# Fitting a helical minibinder to acyl carrier protein

An exposed methionine stands among glutamates on one helix of the acyl carrier protein of *Cyanidium caldarium*, offering a greasy foothold on an acidic surface. This protein is the target for a 94-residue minibinder. All structures and outcomes described here are predictions from computation, and none has been checked by experiment.

Target sequence: MVTKEEILKKVQSIVSEQLGISKEQVLVDSHFTNDLGADSLDNVELVMAIEEEFNIVISDIDAEKISNVREAVEFIIDKINNKANA

Starting binder sequence: SWREIKRGVRRAVEEAVERLRRRGERDPEEIRRELQEAILDLYERAVREEEEEEEEEEDEEERRERRRNRERLQRYVERIFERAHRDYARELRQ

Here is the predicted structure of the unmutated complex.
Amino acid sequence: MVTKEEILKKVQSIVSEQLGISKEQVLVDSHFTNDLGADSLDNVELVMAIEEEFNIVISDIDAEKISNVREAVEFIIDKINNKANA
Amino acid sequence: SWREIKRGVRRAVEEAVERLRRRGERDPEEIRRELQEAILDLYERAVREEEEEEEEEEDEEERRERRRNRERLQRYVERIFERAHRDYARELRQ
């Protein structure tokens, strides 16, 4: 069973690695662009890293809705629950 | 490595955008060509190097992983290209 806390830790690790910042800087409400300095290409890489880690698909429309860590975690939980229920 | 290949593609795209910017290029077809050429050469080299590593017999698991890595690279290239193209086009309108 995958918990929200486990997903959060994994997302924080992905963001830390992709942006070259410490995990301590990656807070739940951290905005990828405004708070963490992600540029447009960084966002592409973050989305793809999340897709690979959790084995999910994130459409371009869905990716535009994911602006901070909390939104990413909530999206992942929703996708994982939908796969489990299907 | 896969991460090194991704860094190379991203750098090539960023350098192509910088060349377009210095030149003041505004022709949509030339913009697309410049970005495509920057990426294509790196992609072809990465595929060729991977094929050279296939000289030895591979088992099923190795073939599956190689295919997955190629698919990952192709998706990455497509997304980086589209984002860079869109961003530069937006920059020209401002």
């Amino acid at each position: 069973m995958v918990t929200k806390e486990e997903i959060l830790k994994k997302v924080q690790s992905i963001v830390s690695e992709q942006l070259g910042i410490s995990k301590e800087q990656v807070l739940v409400d951290s905005h990828f662009t405004n708070d963490l300095g992600a540029d447009s290409l960084d966002n592409v890489e973050l989305v793809m890293a999340i897709e690979e880690e959790f084995n999910i698909v994130i459409s371009d429309i869905d990716a535009e809705k994911i602006s901070n860590v909390r939104e990413a975690v909530e999206f992942i939980i929703d996708k994982i629950n939908n796969k489990a229920n299907a | 490595s896969w991460r090194e290949i991704k860094r190379g593609v991203r750098r090539a795209v960023e350098e192509a955008v910088e060349r377009l910017r210095r030149r003041g290029e505004r022709d949509p077809e030339e913009i697309r060509r410049e970005l495509q050429e920057a990426i294509l050469d790196l992609y072809e080299r990465a595929v060729r190097e991977e094929e050279e590593e296939e000289e030895e017999e591979e088992d099923e698991e190795e073939r599956r992983e190689r295919r997955r890595n190629r698919e990952r690279l192709q998706r990455y290239v497509e997304r980086i290209f589209e984002r860079a193209h869109r961003d530069y086009a937006r920059e020209l309108r401002q």

The binder lays helices 1 and 3 against a target stretch that includes Leu41, Val44 and the methionine, Met48. Each mutant is made from, and compared with, the best design so far, called the working design.

## Helix 3 along the target helix

The first mutant changes binder Tyr76 to Val. The tyrosine rests on target Glu45 and Met48 and hydrogen-bonds to Glu45. This mutant ranks far lower and is set aside. No reliable complex emerges, perhaps because valine is too short to fill the ring's place.

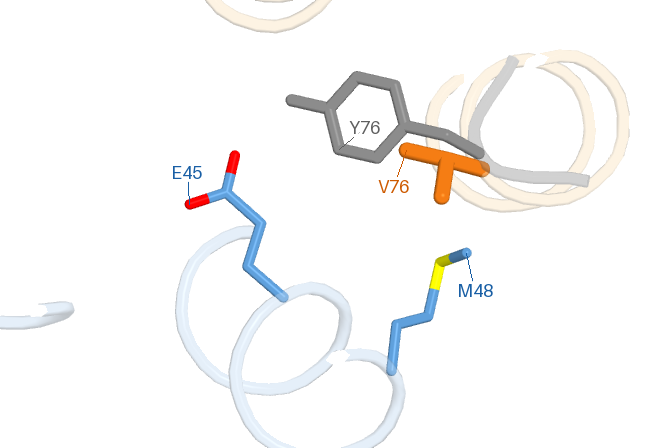
Tyr76 to Val, laid onto the earlier pose near Glu45 and Met48, with the old side chain gray, the new one orange and target residues blue. Dashes in these pictures mark polar contacts in a single prediction; the discussion ignores those that don't recur across predictions.

Next, binder Arg86, which grazes target Glu64, becomes Met, and Asp87, which hydrogen-bonds to target Ser40, becomes Thr. The pair is predicted to impair binding severely and is dropped. The binder's placement becomes uncertain, so neither change can be singled out.

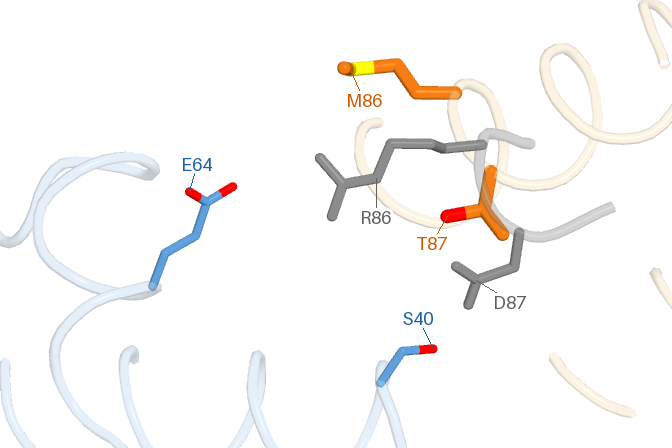
Arg86 to Met and Asp87 to Thr, with target Ser40 and Glu64.

Another mutant combines Glu78 to Arg with Arg83 to Ala. Binder Glu78 has no lasting contact, whereas Arg83 hydrogen-bonds to target Ser40 and lies against Ser40, Leu41 and Val44. The result is expected to be a much stronger binder and becomes the working design. Arg78 forms a salt bridge with target Asp60, Ala83 touches only Ser40, and binder Arg72 now engages target Met48, Glu51 and Glu52. Reversing a charge near Asp60 and removing bulk near Ser40 may both help the helix settle.

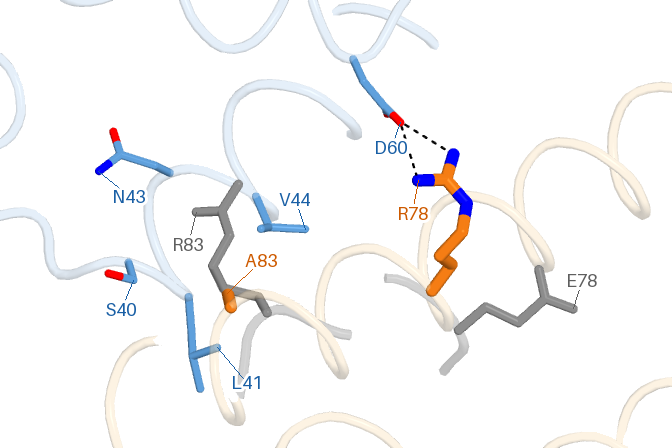
Glu78 to Arg and Arg83 to Ala, with target Ser40, Leu41, Val44 and Asp60.

## The two helices around Met48

Binder Trp2 in helix 1 and Glu54 in a loop both lack steady target contacts. Changing Trp2 to Phe and Glu54 to Ala is predicted to improve binding, and both are kept. Phe2 settles against target Glu52, while Ala54 stays out of contact. The smaller ring may fit better, although shedding a negative charge could also help against an acidic target.

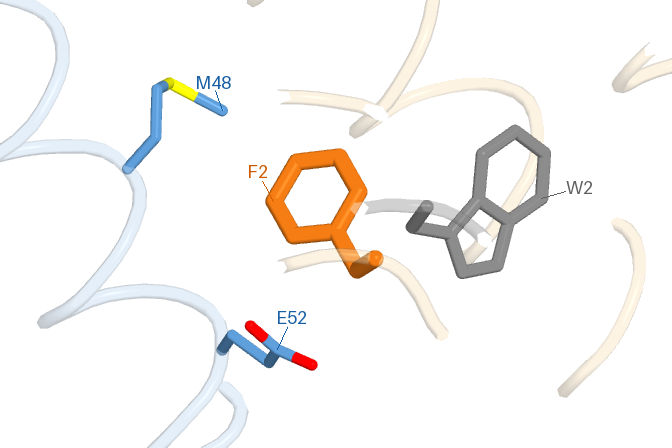
Trp2 to Phe, with target Met48 and Glu52.

Arg72 to Met is then paired with Ile80 to Met. Binder Arg72 lies across target Met48, Glu51 and Glu52, with a salt bridge to Glu51 and hydrogen bonds to the backbone of Glu51 and Ile56. Ile80 covers target Leu41 and Val44. The mutant ranks lower and is discarded. Both methionines preserve the packing, and Met80 also reaches target Glu45, so the missing polar bonds at position 72 are a plausible cause.

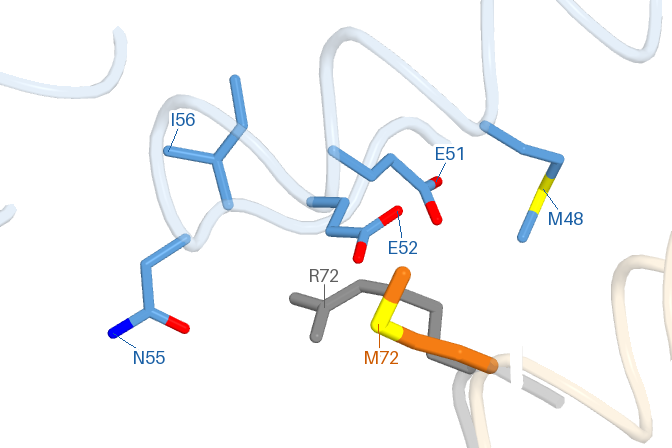
Arg72 to Met, with target Met48, Glu51, Glu52 and Ile56.

Binder Lys6 only brushes target Glu45, Met48, Ala49 and Glu52. On its own, Lys6 to Met is predicted to boost binding, and it joins the working design. Met6 nestles against Glu45, Met48 and Ala49, while binder Arg3 gains contact with Ala49 and salt bridges to target Glu52 and Glu53. Binder Tyr76 lets go of Glu45. Despite the surrounding acids, this spot apparently prefers a flexible nonpolar chain.

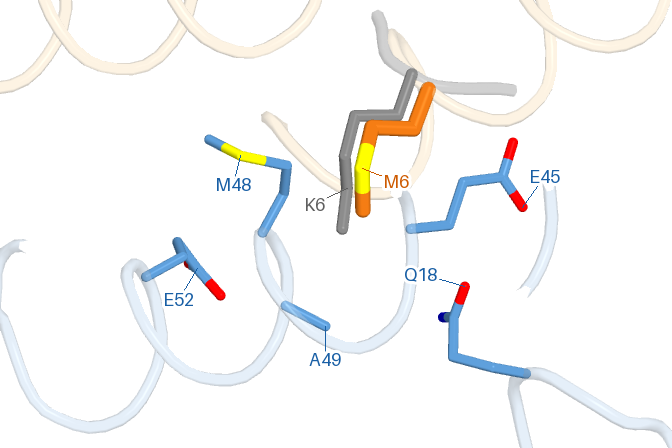
Lys6 to Met, with target Glu45, Met48, Ala49 and Glu52.

## Contacts from Asp39 to Asp60

Binder Arg10 forms salt bridges with target Asp39, Asp42 and Glu45 and leans on Leu41. Arg72 retains its Glu51 bonds and now hydrogen-bonds to target Asn55. Changing Arg10 to Tyr and Arg72 to Glu gives what is expected to be a far weaker binder, which is not kept. No dependable pose is found. Likely reasons are that tyrosine cannot offset the acid cluster and that glutamate brings a like charge toward Glu51.

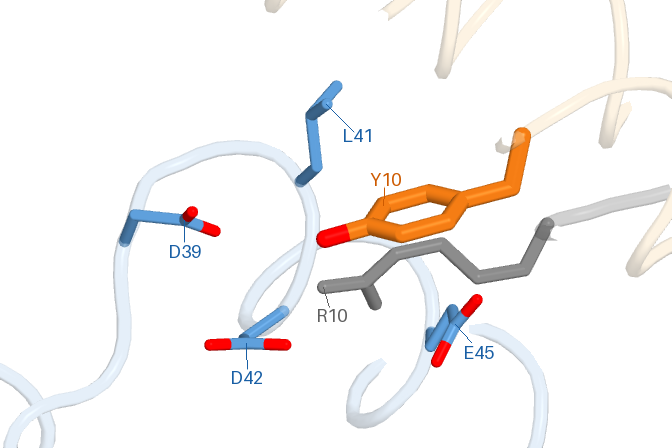
Arg10 to Tyr, with target Asp39, Leu41, Asp42 and Glu45.

Arg72 to Ile alters only the side chain spanning target Met48, Glu51, Glu52 and Asn55. It ranks far lower, so arginine stays. Isoleucine scarcely reaches Met48, binder Phe2 loses its contacts with Met48 and Glu52, and Arg3 loses its salt bridge to target Glu17. Position 72 seems to need both reach and a charged tip, and its effects extend to helix 1.

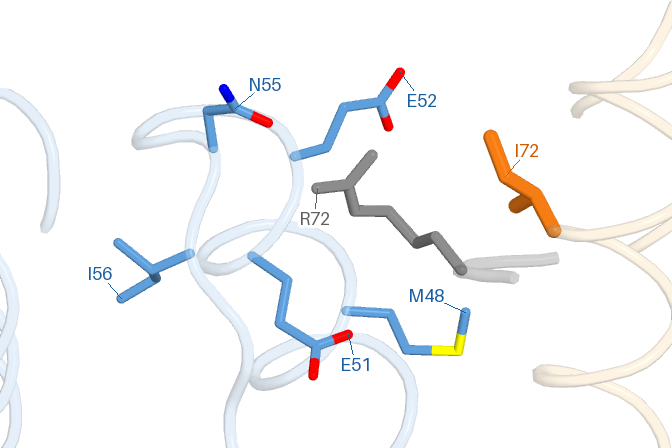
Arg72 to Ile, with target Met48, Glu51, Glu52 and Asn55.

The following mutant changes Met6 to Arg and Asp87 to Tyr, replacing the binder residues that sit on target Glu45, Met48 and Ala49 and that hydrogen-bond to Ser40, respectively. It is predicted to diminish binding and is rejected. Arg6 pairs with Glu45 and Glu52, but binder Arg3 gives up Ala49, Glu52 and Glu53, and Tyr87 merely skims Ser40. New salt bridges may bring little when they displace a neighbor's.

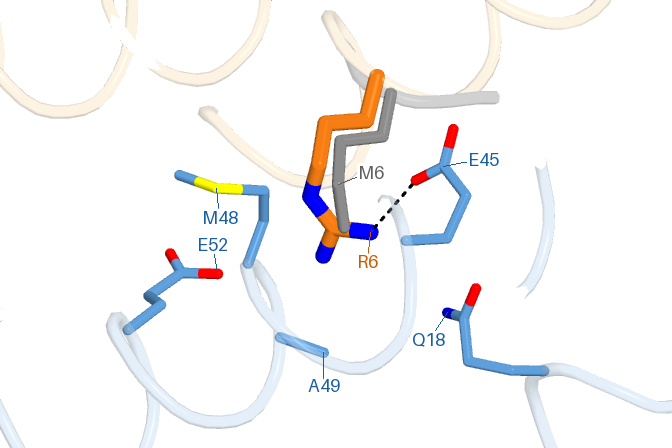
Met6 to Arg, with target Glu45, Met48, Ala49 and Glu52.

Binder Arg79 runs over target Val44 and Met48, forms salt bridges with Glu51 and Asp60, and hydrogen-bonds to the Ile58 backbone. Arg79 to Ile is predicted to impair binding greatly and is abandoned. The model cannot place this mutant with confidence. Isoleucine offers nonpolar surface, but presumably cannot replace a long chain that ends in polar bonds.

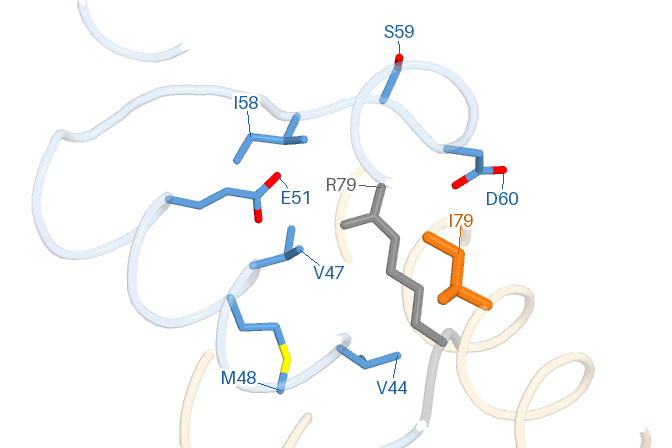
Arg79 to Ile, with target Val44, Met48, Glu51, Ile58 and Asp60.

Arg72 to Tyr comes together with Ile80 to Asn, altering the binder's contacts around target Glu51 and its cover over Leu41 and Val44. The mutant ranks far lower and goes no further. Tyr72 holds only Met48, Asn80 holds only Leu41, and binder Phe2 loses its contacts. Both the missing charge and a polar amide on a nonpolar patch could contribute.

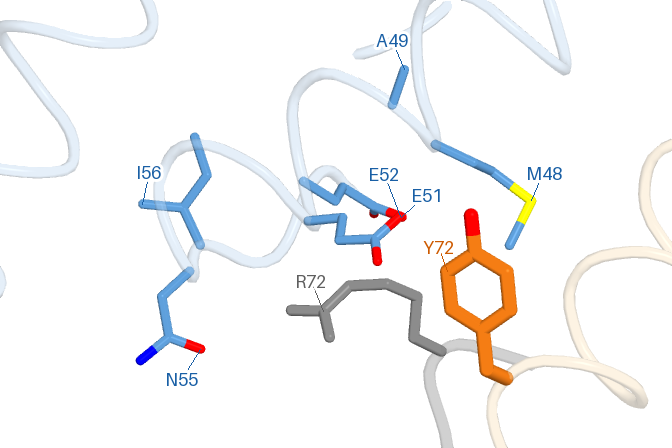
Arg72 to Tyr, with target Met48, Glu51, Glu52 and Asn55.

Next come Met6 to Tyr, at the contact with target Glu45, Met48 and Ala49, and Arg68 to Leu, where the binder lightly touches target Asn55. This mutant is expected to be a weaker binder and is set aside. Tyr6 makes only glancing contact, Leu68 makes none that lasts, and binder Phe2 comes away from Met48 and Glu52. A rigid ring may fit poorly where methionine can bend.

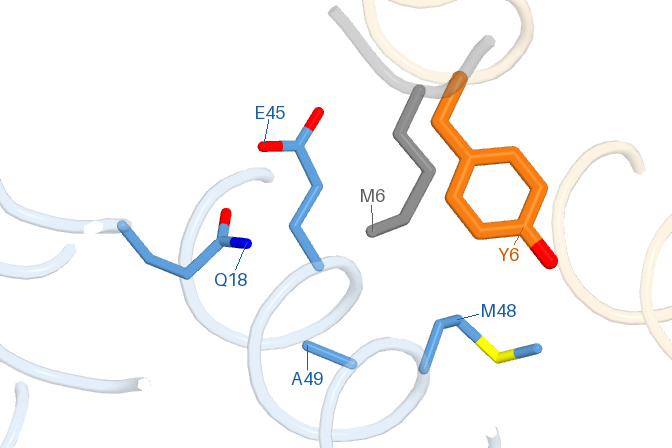
Met6 to Tyr, with target Glu45, Met48 and Ala49.

Arg10 to Leu and Arg79 to Tyr replace the binder's partners for the target's Asp39, Asp42 and Glu45 cluster and for Glu51 and Asp60. Together they are predicted to diminish binding sharply, and neither is kept. The binder shifts, leaving Leu10 on target Leu41 and Tyr79 on Val44, Val47 and Ala63. Binder Arg7 picks up Glu45, but the rearrangement apparently cannot make up for the lost salt bridges.

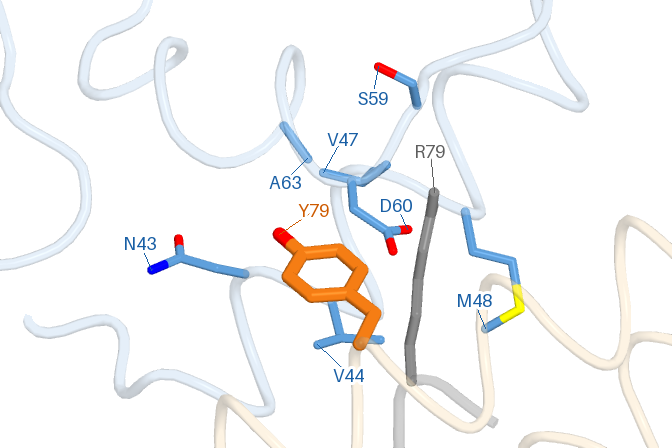
Arg79 to Tyr, with target Val44, Val47, Asp60 and Ala63.

## The nonpolar strip and its margins

Binder Tyr76 now rests on target Val44 and Met48, while Glu91 has no regular target contact. With Tyr76 to Phe and Glu91 to Ala, the mutant ranks about the same, and the working design is unchanged. Phe76 keeps the same packing, although binder Arg72 loses its bonds to target Glu51. Taken with the valine result, this suggests that the ring matters more than its hydroxyl.

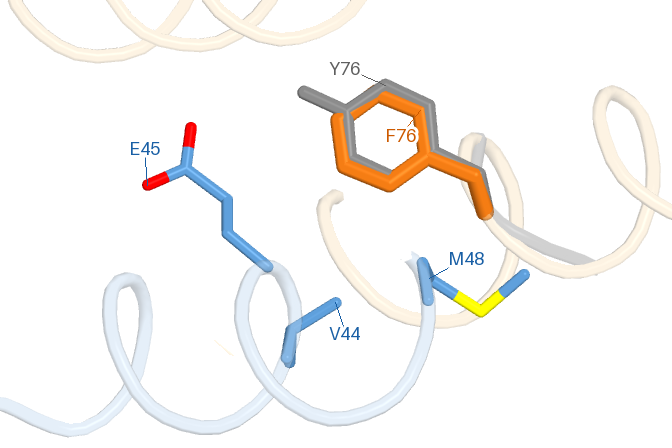
Tyr76 to Phe, with target Val44, Glu45 and Met48.

Arg78 to Ile and Ile80 to Asn act on the binder's salt bridge to target Asp60 and its packing on Leu41 and Val44. The combination is expected to be a much weaker binder and is discarded. It yields no trustworthy pose. Each change plausibly mismatches its surroundings, putting a hydrocarbon beside an acid and an amide against hydrocarbons.

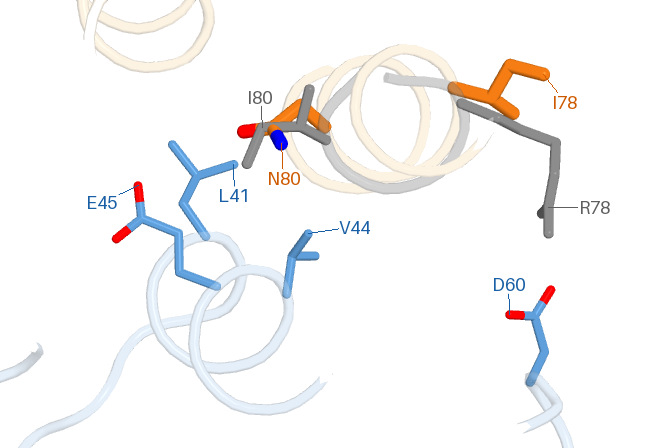
Arg78 to Ile and Ile80 to Asn, with target Leu41, Val44 and Asp60.

Binder Arg3 touches target Ala49 and forms salt bridges with Glu17, Glu52 and Glu53. Arg3 to Tyr leaves predicted binding essentially unchanged and is not adopted. The ring lies on Ala49 and Glu52, while binder Arg72 gains a salt bridge to Glu52 and Tyr76 regains its hydrogen bond to target Glu45. These gains may offset the lost charge pairs.

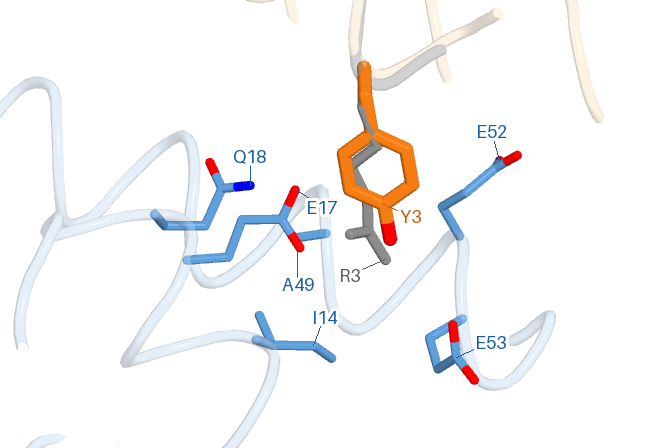
Arg3 to Tyr, with target Glu17, Ala49, Glu52 and Glu53.

Val13 to Met accompanies Ala83 to Tyr. Binder Val13 just reaches target Leu41, and Ala83 sits against Ser40. The mutant ranks far lower and is dropped. Met13 finds no steady contact, and although Tyr83 adds target Val44, binder Phe2 loses its packing and Arg3 loses target Glu17. Bulk at position 83 may lever the binder out of place, which would fit the earlier gain when alanine was introduced, but neither mutant isolates that position.

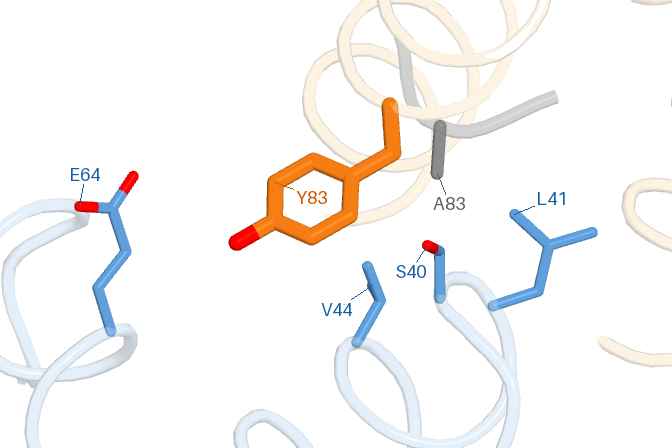
Ala83 to Tyr, with target Ser40, Leu41 and Val44.

Arg10 to Asp and Tyr76 to Asp alter the residues facing the target's Asp39, Asp42 and Glu45 cluster and its Val44 and Met48 patch. The pair is predicted to impair binding badly and is rejected. No convincing complex forms, probably because one carboxylate meets like charges and the other meets nonpolar surface.

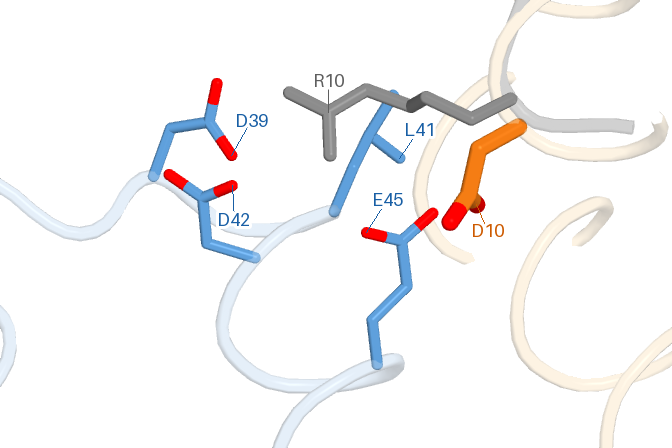
Arg10 to Asp, laid onto the earlier pose, with target Asp39, Leu41, Asp42 and Glu45.

Arg72 to Phe is combined with Ile80 to Met, again changing the binder residue bonded to target Glu51 and Asn55 and the one covering Leu41 and Val44. This mutant ranks lower and is not kept. Phe72 lies on Met48 and Glu52 without polar bonds, Met80 extends to Glu45, and binder Phe2 loses its contacts. As with methionine at position 72, packing alone seems an incomplete substitute for arginine.

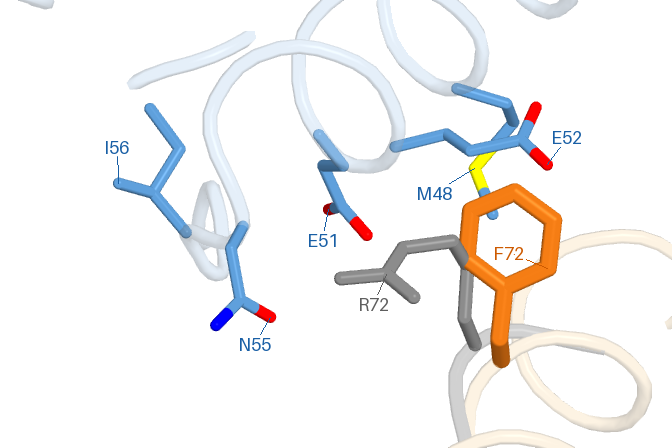
Arg72 to Phe, with target Met48, Glu51, Glu52 and Asn55.

## The resulting interface

The best design overall carries Trp2 to Phe, Lys6 to Met, Glu54 to Ala, Glu78 to Arg and Arg83 to Ala. It ranks far higher than the starting design, and its interface is predicted with confidence.

Final binder sequence: SFREIMRGVRRAVEEAVERLRRRGERDPEEIRRELQEAILDLYERAVREEEEEAEEEEDEEERRERRRNRERLQRYVRRIFEAAHRDYARELRQ

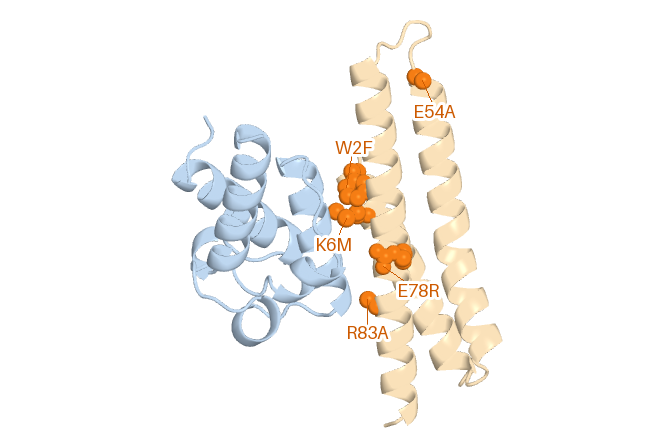
The whole final complex, with the target pale blue, the binder pale orange and side chains that differ from the start as orange spheres.

The predictions favor a binder that covers the target's Leu41, Val44, Met48 and Ala49 with well-fitted nonpolar groups. That means an aromatic ring at binder position 76, flexible methionine at 6 and a hydrophobic residue such as isoleucine at 80. Phenylalanine at 2 and a small residue at 83 also appear suitable, though both arrived alongside other changes.

Around this strip, the predictions favor arginines: at binder position 10 for target Asp39, Asp42 and Glu45, at 72 for Glu51, at 79 for Glu51 and Asp60, and probably at 78 for Asp60. The evidence is clearest at 72 and 79, where single changes to isoleucine rank far lower. Position 3 tolerates tyrosine, while Asp87 is probably worth keeping for its hydrogen bond to target Ser40. The features to avoid are acids facing the target's acids, short or polar side chains on the nonpolar strip, bulk beside Ser40, and uncharged replacements for the central arginines.